Target: Hedgehog/Intein (Hint) domain-containing protein from Moraxellaceae, possibly a single domain of it.

Target sequence: MSSGFVAGTLVHTDKGLVPIQNLKVGDYVLSRSINETETQFKKILRVLDSSKTVIYRIIYIDNQENYIQGEKIKAKAMFVSEYHPVWIEDEKEWVAIRDLKEYEMILSSLDSNKSYTIVSAYPVFDIEISDVNLTFLKSLSPFEKIGHCMKENSRPDIDAILISTPKEIKVQTFESWGDVYDVSYEFKNISLELVDAINVTDISTSTSFFSTAVYNLEVEEFHTYFVGELGLWVGDSTIQGSNE

Starting minibinder: GEEEKRHENFLDYQYYKDKFESMVKKHTKFIKRTDNPGLAEAFKEKIEDAAEFFIKQAKEIFK

Computed backbone of the complex, before any changes:
Amino acid sequence: MSSGFVAGTLVHTDKGLVPIQNLKVGDYVLSRSINETETQFKKILRVLDSSKTVIYRIIYIDNQENYIQGEKIKAKAMFVSEYHPVWIEDEKEWVAIRDLKEYEMILSSLDSNKSYTIVSAYPVFDIEISDVNLTFLKSLSPFEKIGHCMKENSRPDIDAILISTPKEIKVQTFESWGDVYDVSYEFKNISLELVDAINVTDISTSTSFFSTAVYNLEVEEFHTYFVGELGLWVGDSTIQGSNE
Amino acid sequence: GEEEKRHENFLDYQYYKDKFESMVKKHTKFIKRTDNPGLAEAFKEKIEDAAEFFIKQAKEIFK
């Protein structure tokens, strides 16, 4: 199946951070070979997209964060296809998103002095129409899809809702019991009146995976690039993770 | 009836128990692996808070 990141995912380029869906063949992205420690700009050889791909939310925290008592740890999230390879620093190998082990695996980043622990890697699920307000669902445009996010086996604690089109992702978070961290997203918020119309406590998740458009690249020579503001190190379309 | 209420109470208890146990398991993995004492302390504090909350909920369910 296809690999890639949702629309709006930022990529490190020679022109700064650029949404992945806006990159073109011939643009230059920051890249690094597994055989080298230095980054270089490398040319995009191909841009790829897939219209309906099951996605995961991954959440990660900074292992070097200075914790302040009384505050929550800062976490970041991304939405990415289940087979996309990410570099796991402590394993020294490419691992597919679906095979990430929460609280056990360390992501590599652009900053060699920083590392991040995966604290959640879980599929996004469709919201069941029969279990939520039909008026809200009828207000969505034909191109809008809605999904919900939770941590593994965290029923009924939906902690975020996602609305997607092929070119845009919007996210709304909710307070979740027991978390040490606050998750920030690099996407726009959903309007509050739409969020208030959703009954998040009664959603079936096991048979309805959320899918949306994802985007990927083929990068010259090194076949890697960096995503998100923190610059997580990921493989391109030619790299195979642990369970291709 | 009383049988249905006992069943509902057990389901409520099981929900809190499963959530608590899952959180402890995950946080303990991080505590054992991290070399950041501040983060380790943060996760330990949340385990303690969750334990107090779980015990309170169990008492309310079965009082």

All structures here were predicted, and the binding outcomes were computed from their interfaces rather than measured.

## Round 1

The F30L/K46R/F53Y variant was a worse predicted binder than the parent, here the starting design. In the parent, binder F30 rested on target I61, Y103 and T117, K46 on target V180, and F53 on target W177. The variant could not be placed reliably. Leucine may have covered the largely hydrophobic patch less well than a ring, though any of the changes could have been responsible.

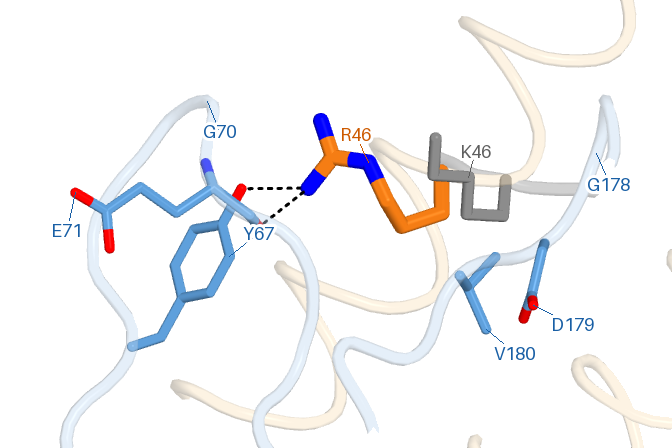
K46R near target Y67, E71 and V180, with the old side chain in gray, the new one in orange and target residues in blue. These views use one predicted model apiece and draw its polar contacts as dashes; the description keeps to bonds found in a majority of the models.

## Round 2

With M23S/F43W applied, predicted binding was reduced. Binder M23 had only grazed target G178, whereas F43, on helix 2, lay against target I61, I73, Y103 and V180. The new complex was too uncertain to interpret. Tryptophan may have crowded this site, but serine also removed hydrophobic bulk from helix 1.

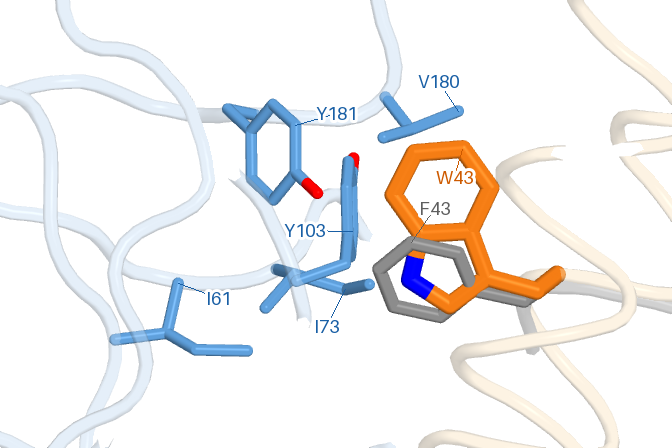
F43W among target I61, I73, Y103, V180 and Y181.

## Round 3

K19V/L39Y was predicted to be detrimental to binding. Binder K19 had lain along target W177, and L39 against target N63 and I73. No dependable binding mode emerged. Valine lacks lysine's reach and charge, and tyrosine needs more room than leucine, so either could have disturbed the fit.

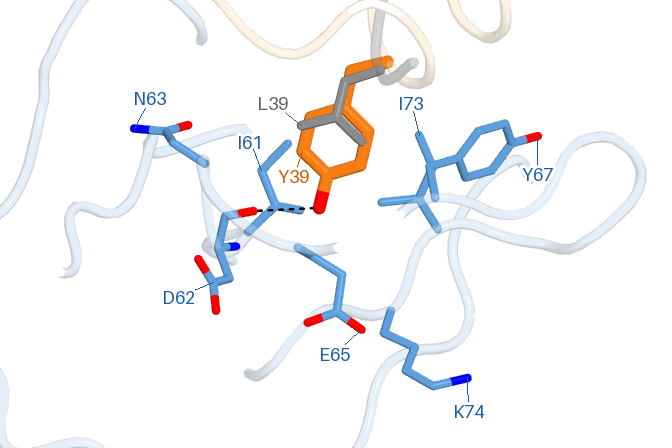
L39Y beside target I61, N63, Y67 and I73.

## Round 4

The Y15K/E45L variant was predicted to bind about as well as the parent, which was kept. Binder Y15 had packed against target R155 and P156 and hydrogen-bonded to D157, while lysine only brushed R155. Leucine gave up binder E45's hydrogen bond to target Y67 and found no steady partner. Binder A50 also lost touch with target W177. These contacts therefore seemed dispensable in this design.

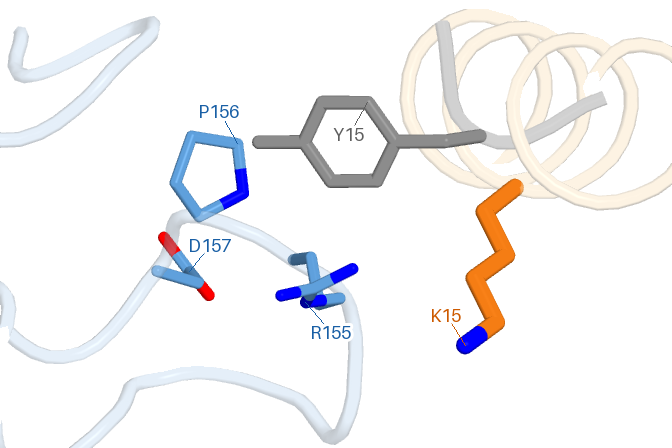
Y15K next to target R155, P156 and D157.

## Round 5

With Y15F/R33F/N36D applied, predicted binding fell sharply, and the binder's position became uncertain. Binder R33 had formed a salt bridge with target D90 and a hydrogen bond to the backbone of E104, neither possible for phenylalanine. N36, in the binder's loop, had hydrogen-bonded to the backbone of target N63 and E65, and aspartate lacks its donor group. Y15F removed a hydroxyl, but round 4 suggested that the bond to target D157 mattered little.

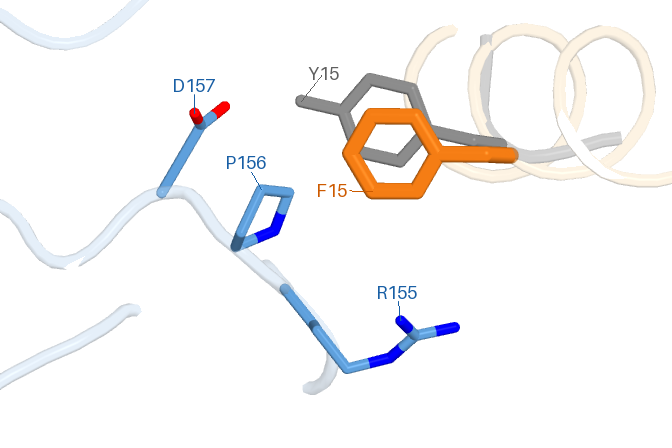
Y15F near target R155, P156 and D157, with the variant laid onto the parent's pose.

## Round 6

R33E/F53I was predicted to harm binding. It reversed the charge of a binder residue beside target D90 and E104, and removed the ring that had met target W177. Repulsion from the acidic pair was a plausible cause, although there was no trustworthy model to confirm it.

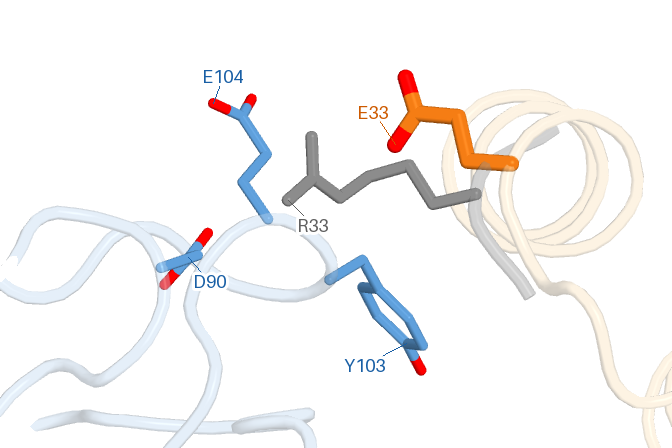
R33E beside target D90, Y103 and E104.

## Round 7

The K19M/F20L/R33Y variant was a far worse predicted binder than the parent and had no well-defined placement. Binder K19 had rested on target W177, which F20 touched only lightly. Methionine kept a long chain at position 19, but both it and the tyrosine at 33 removed positive charge, which may have been costly against this acidic target.

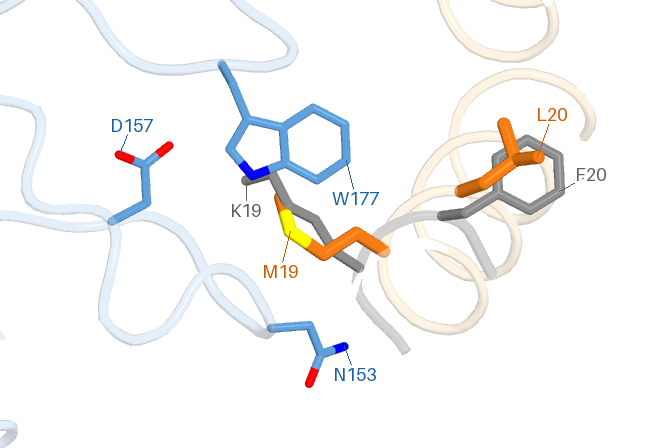
K19M and F20L near target N153, D157 and W177.

## Round 8

With K19R/F43W applied, binding was expected to weaken, and the docking was unresolved. Arginine preserved the binder's charge near target W177 but changed the side chain's shape. Tryptophan at binder position 43 had now failed alongside different changes, strengthening the suspicion that it was too large for the site around target I61 and I73.

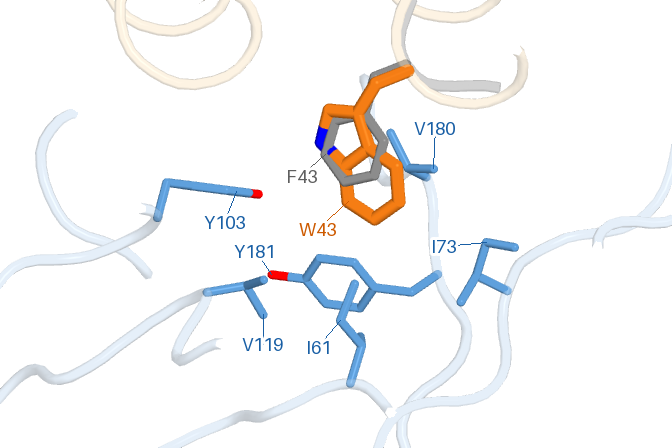
F43W among target I61, I73, Y103, V119, V180 and Y181.

## Round 9

F20G/N36E was predicted to be highly detrimental, and gave no credible complex. Binder F20 had made little contact with target W177, but glycine could have destabilized helix 1. Glutamate, like aspartate earlier, could not donate hydrogen bonds to the target backbone at N63 and E65, and it brought negative charge toward E65.

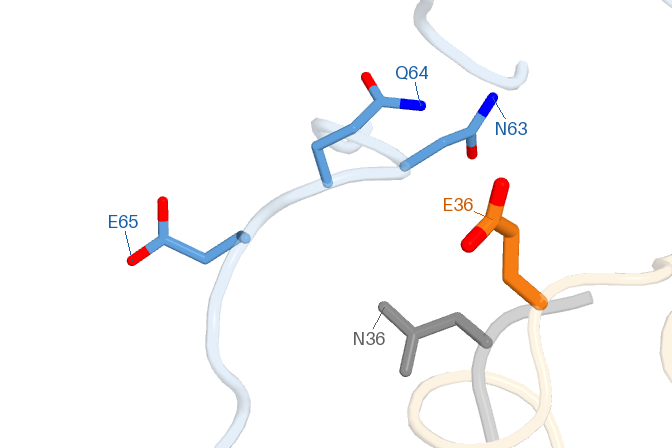
N36E beside target N63, Q64 and E65.

## Round 10

The K19A/R33Q variant was a poorer predicted binder than the parent. Alanine removed most of the binder side chain that had lain on target W177, and glutamine could not form R33's salt bridge with target D90. With the pose undetermined, the two losses could not be told apart.

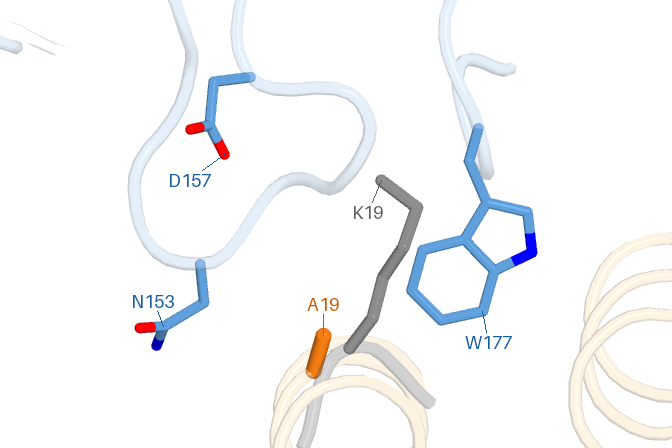
K19A near target N153, D157 and W177.

## Round 11

With H27M/A50L applied, predicted binding was enhanced, and this variant became the parent. Binder H27 had touched target V180, and methionine reached Y103 as well. On helix 2, A50 had contacted target W177, whereas leucine settled against G178 and V180. Nonpolar side chains from both helices now met around target V180, probably burying it better, though neither change was tested alone.

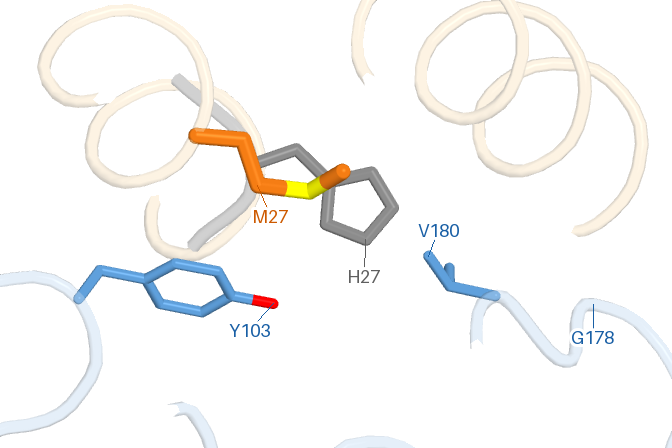
H27M beside target Y103, G178 and V180.

## Round 12

K26R/F43Y was predicted to be detrimental to binding despite adding polar contacts. Arginine kept binder K26's packing against target Y103 and gained a salt bridge with E102. Tyrosine kept F43's contacts with target I61, I73, Y103 and Y181 and added a hydrogen bond to Y181. The contacts did not explain the decline, although burying a hydroxyl can cost more than its bond returns.

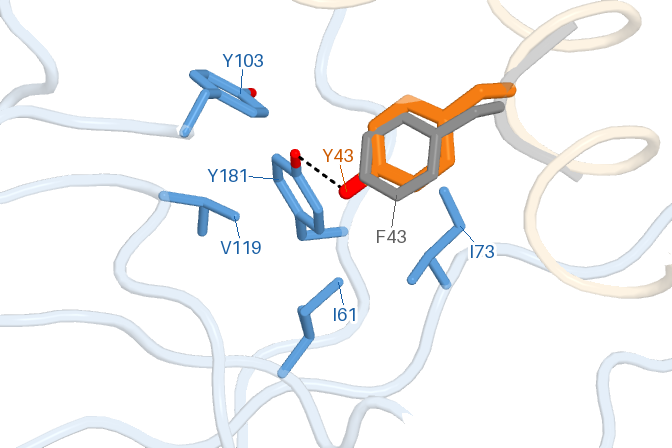
F43Y among target I61, I73, Y103, V119 and Y181.

## Round 13

The L39V/L50P variant was a much worse predicted binder than the parent, with no reliable orientation on the target. Valine shortened the binder side chain that had met target N63. Proline replaced the leucine resting on target G178 and V180, and was the likelier culprit because it interrupts the backbone hydrogen bonding of a helix.

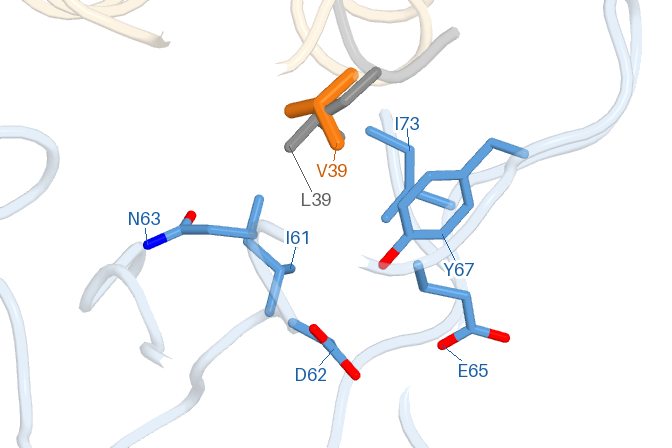
L39V near target I61, N63, Y67 and I73.

## Round 14

With R33K/G38S applied, predicted binding improved, and both changes were carried forward. In the round 11 parent, binder R33 had only skimmed target Y103 and E104, while lysine hydrogen-bonded to the E104 backbone. Binder G38 had hardly reached target Y67, while serine packed against it and bonded to its backbone.

Elsewhere, binder Y15 gained a bond to the backbone of target S154 and binder E45 met target Q69, while binder L39 and A42 lost contact with target N63 and Y67, respectively. The new backbone bonds may have anchored the turn between the helices.

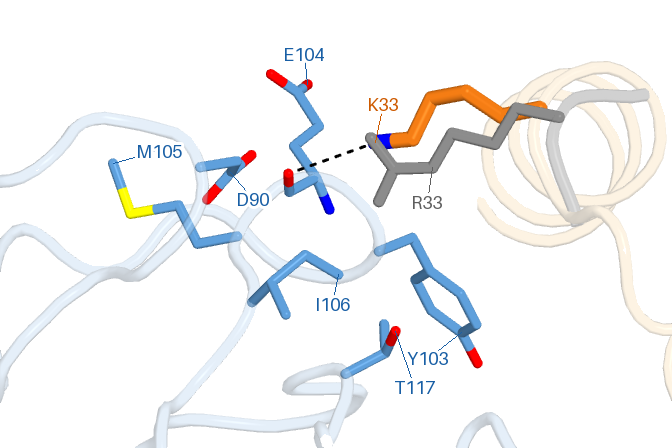
R33K near target D90, Y103, E104 and T117.

## Round 15

N36S/S38I was predicted to impair binding, so the parent stayed. Serine at binder position 36 lost the bonds to the backbone of target N63 and E65 and only grazed N63. Isoleucine at 38 packed against target N66 and Y67 but lost the bond to the Y67 backbone. Packing shifted elsewhere, and binder Y15 lost its bond to target S154. Nonpolar contact apparently did not replace hydrogen bonding along this target loop.

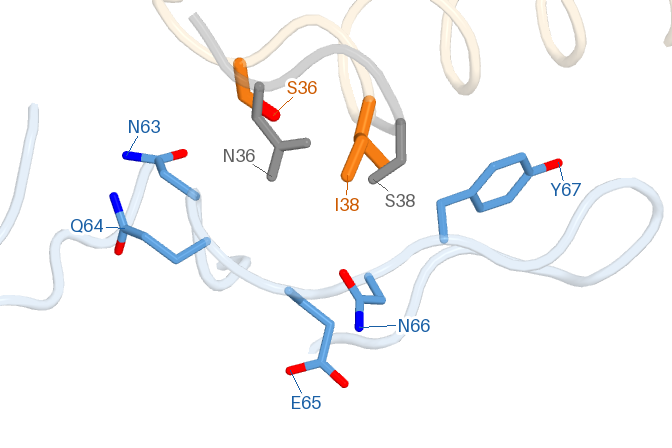
S38I and N36S along target N63, Q64, E65, N66 and Y67.

## Round 16

The A42G/F53K/Q57K variant was a better predicted binder than the parent and replaced it. Glycine loosened binder A42's contact with target I73, only brushing it and Y67. K53 kept the packing that F53 had made against target W177, and K57 joined it where Q57 had scarcely reached. Lysine can lay its hydrocarbon chain on an indole ring, and the added charge may have suited the acidic target.

Binder K29, S38 and L39 gained packing against target E104, N66 and N63, respectively, while binder Y15, M23 and F30 each lost a contact. No single change could be credited.

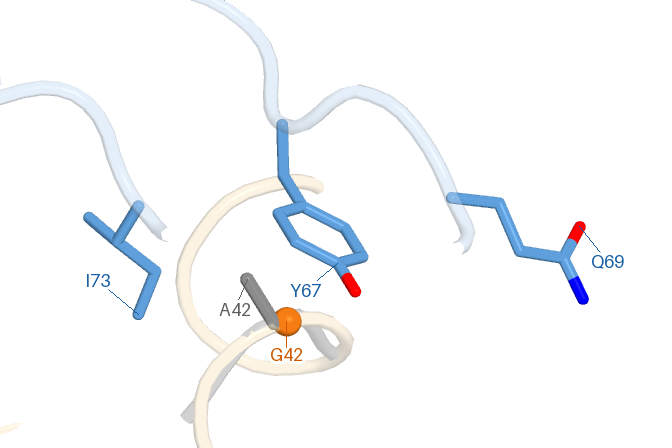
A42G near target Y67, Q69 and I73.

## Final design

The best design carried H27M/R33K/G38S/A42G/A50L/F53K/Q57K. It was predicted to bind far better than the starting design, with a confidently modelled interface.

Final sequence: GEEEKRHENFLDYQYYKDKFESMVKKMTKFIKKTDNPSLAEGFKEKIEDLAEKFIKKAKEIFK

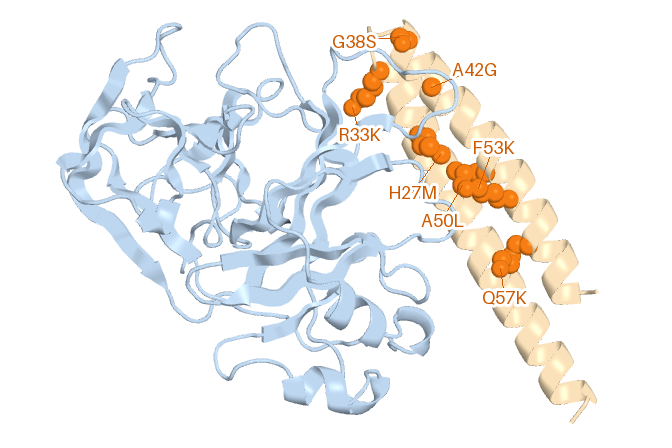
The final complex, with the target in pale blue, the binder in pale orange and side chains that differ from the start as orange spheres.

## What the target wants

The predictions favored a hydrophobic center: binder F30 on target I61 and T117, F43 on I61, I73 and Y181, and L50 on G178 and V180. Phenylalanine was preferred at 43, where every variant with tryptophan or tyrosine lost ground. M27 arrived with L50 but was not a clear contact in the final model.

Along the target's N63–Y67 loop, they favored small polar side chains that bond to backbone, namely binder N36 and S38, with L39 alongside. Binder E45 and K46 also bonded to target Y67, although E45 had appeared replaceable, as had Y15.

Target W177 was covered by binder Y16, K19, K53, F54 and K57, so lysines served there alongside rings. Lysines also paired with the target's acidic residues: binder K19 with D157, K26 with E102 and E152, and K29 with E104. At binder position 33, lysine was the only replacement found in an improved design, though it too was not a clear final contact.

The predictions argued against replacing binder K19 or N36, removing the positive charge at 33, enlarging F43, or putting proline into helix 2. Because every round combined changes, these preferences remain inferences, firmest where several variants agreed.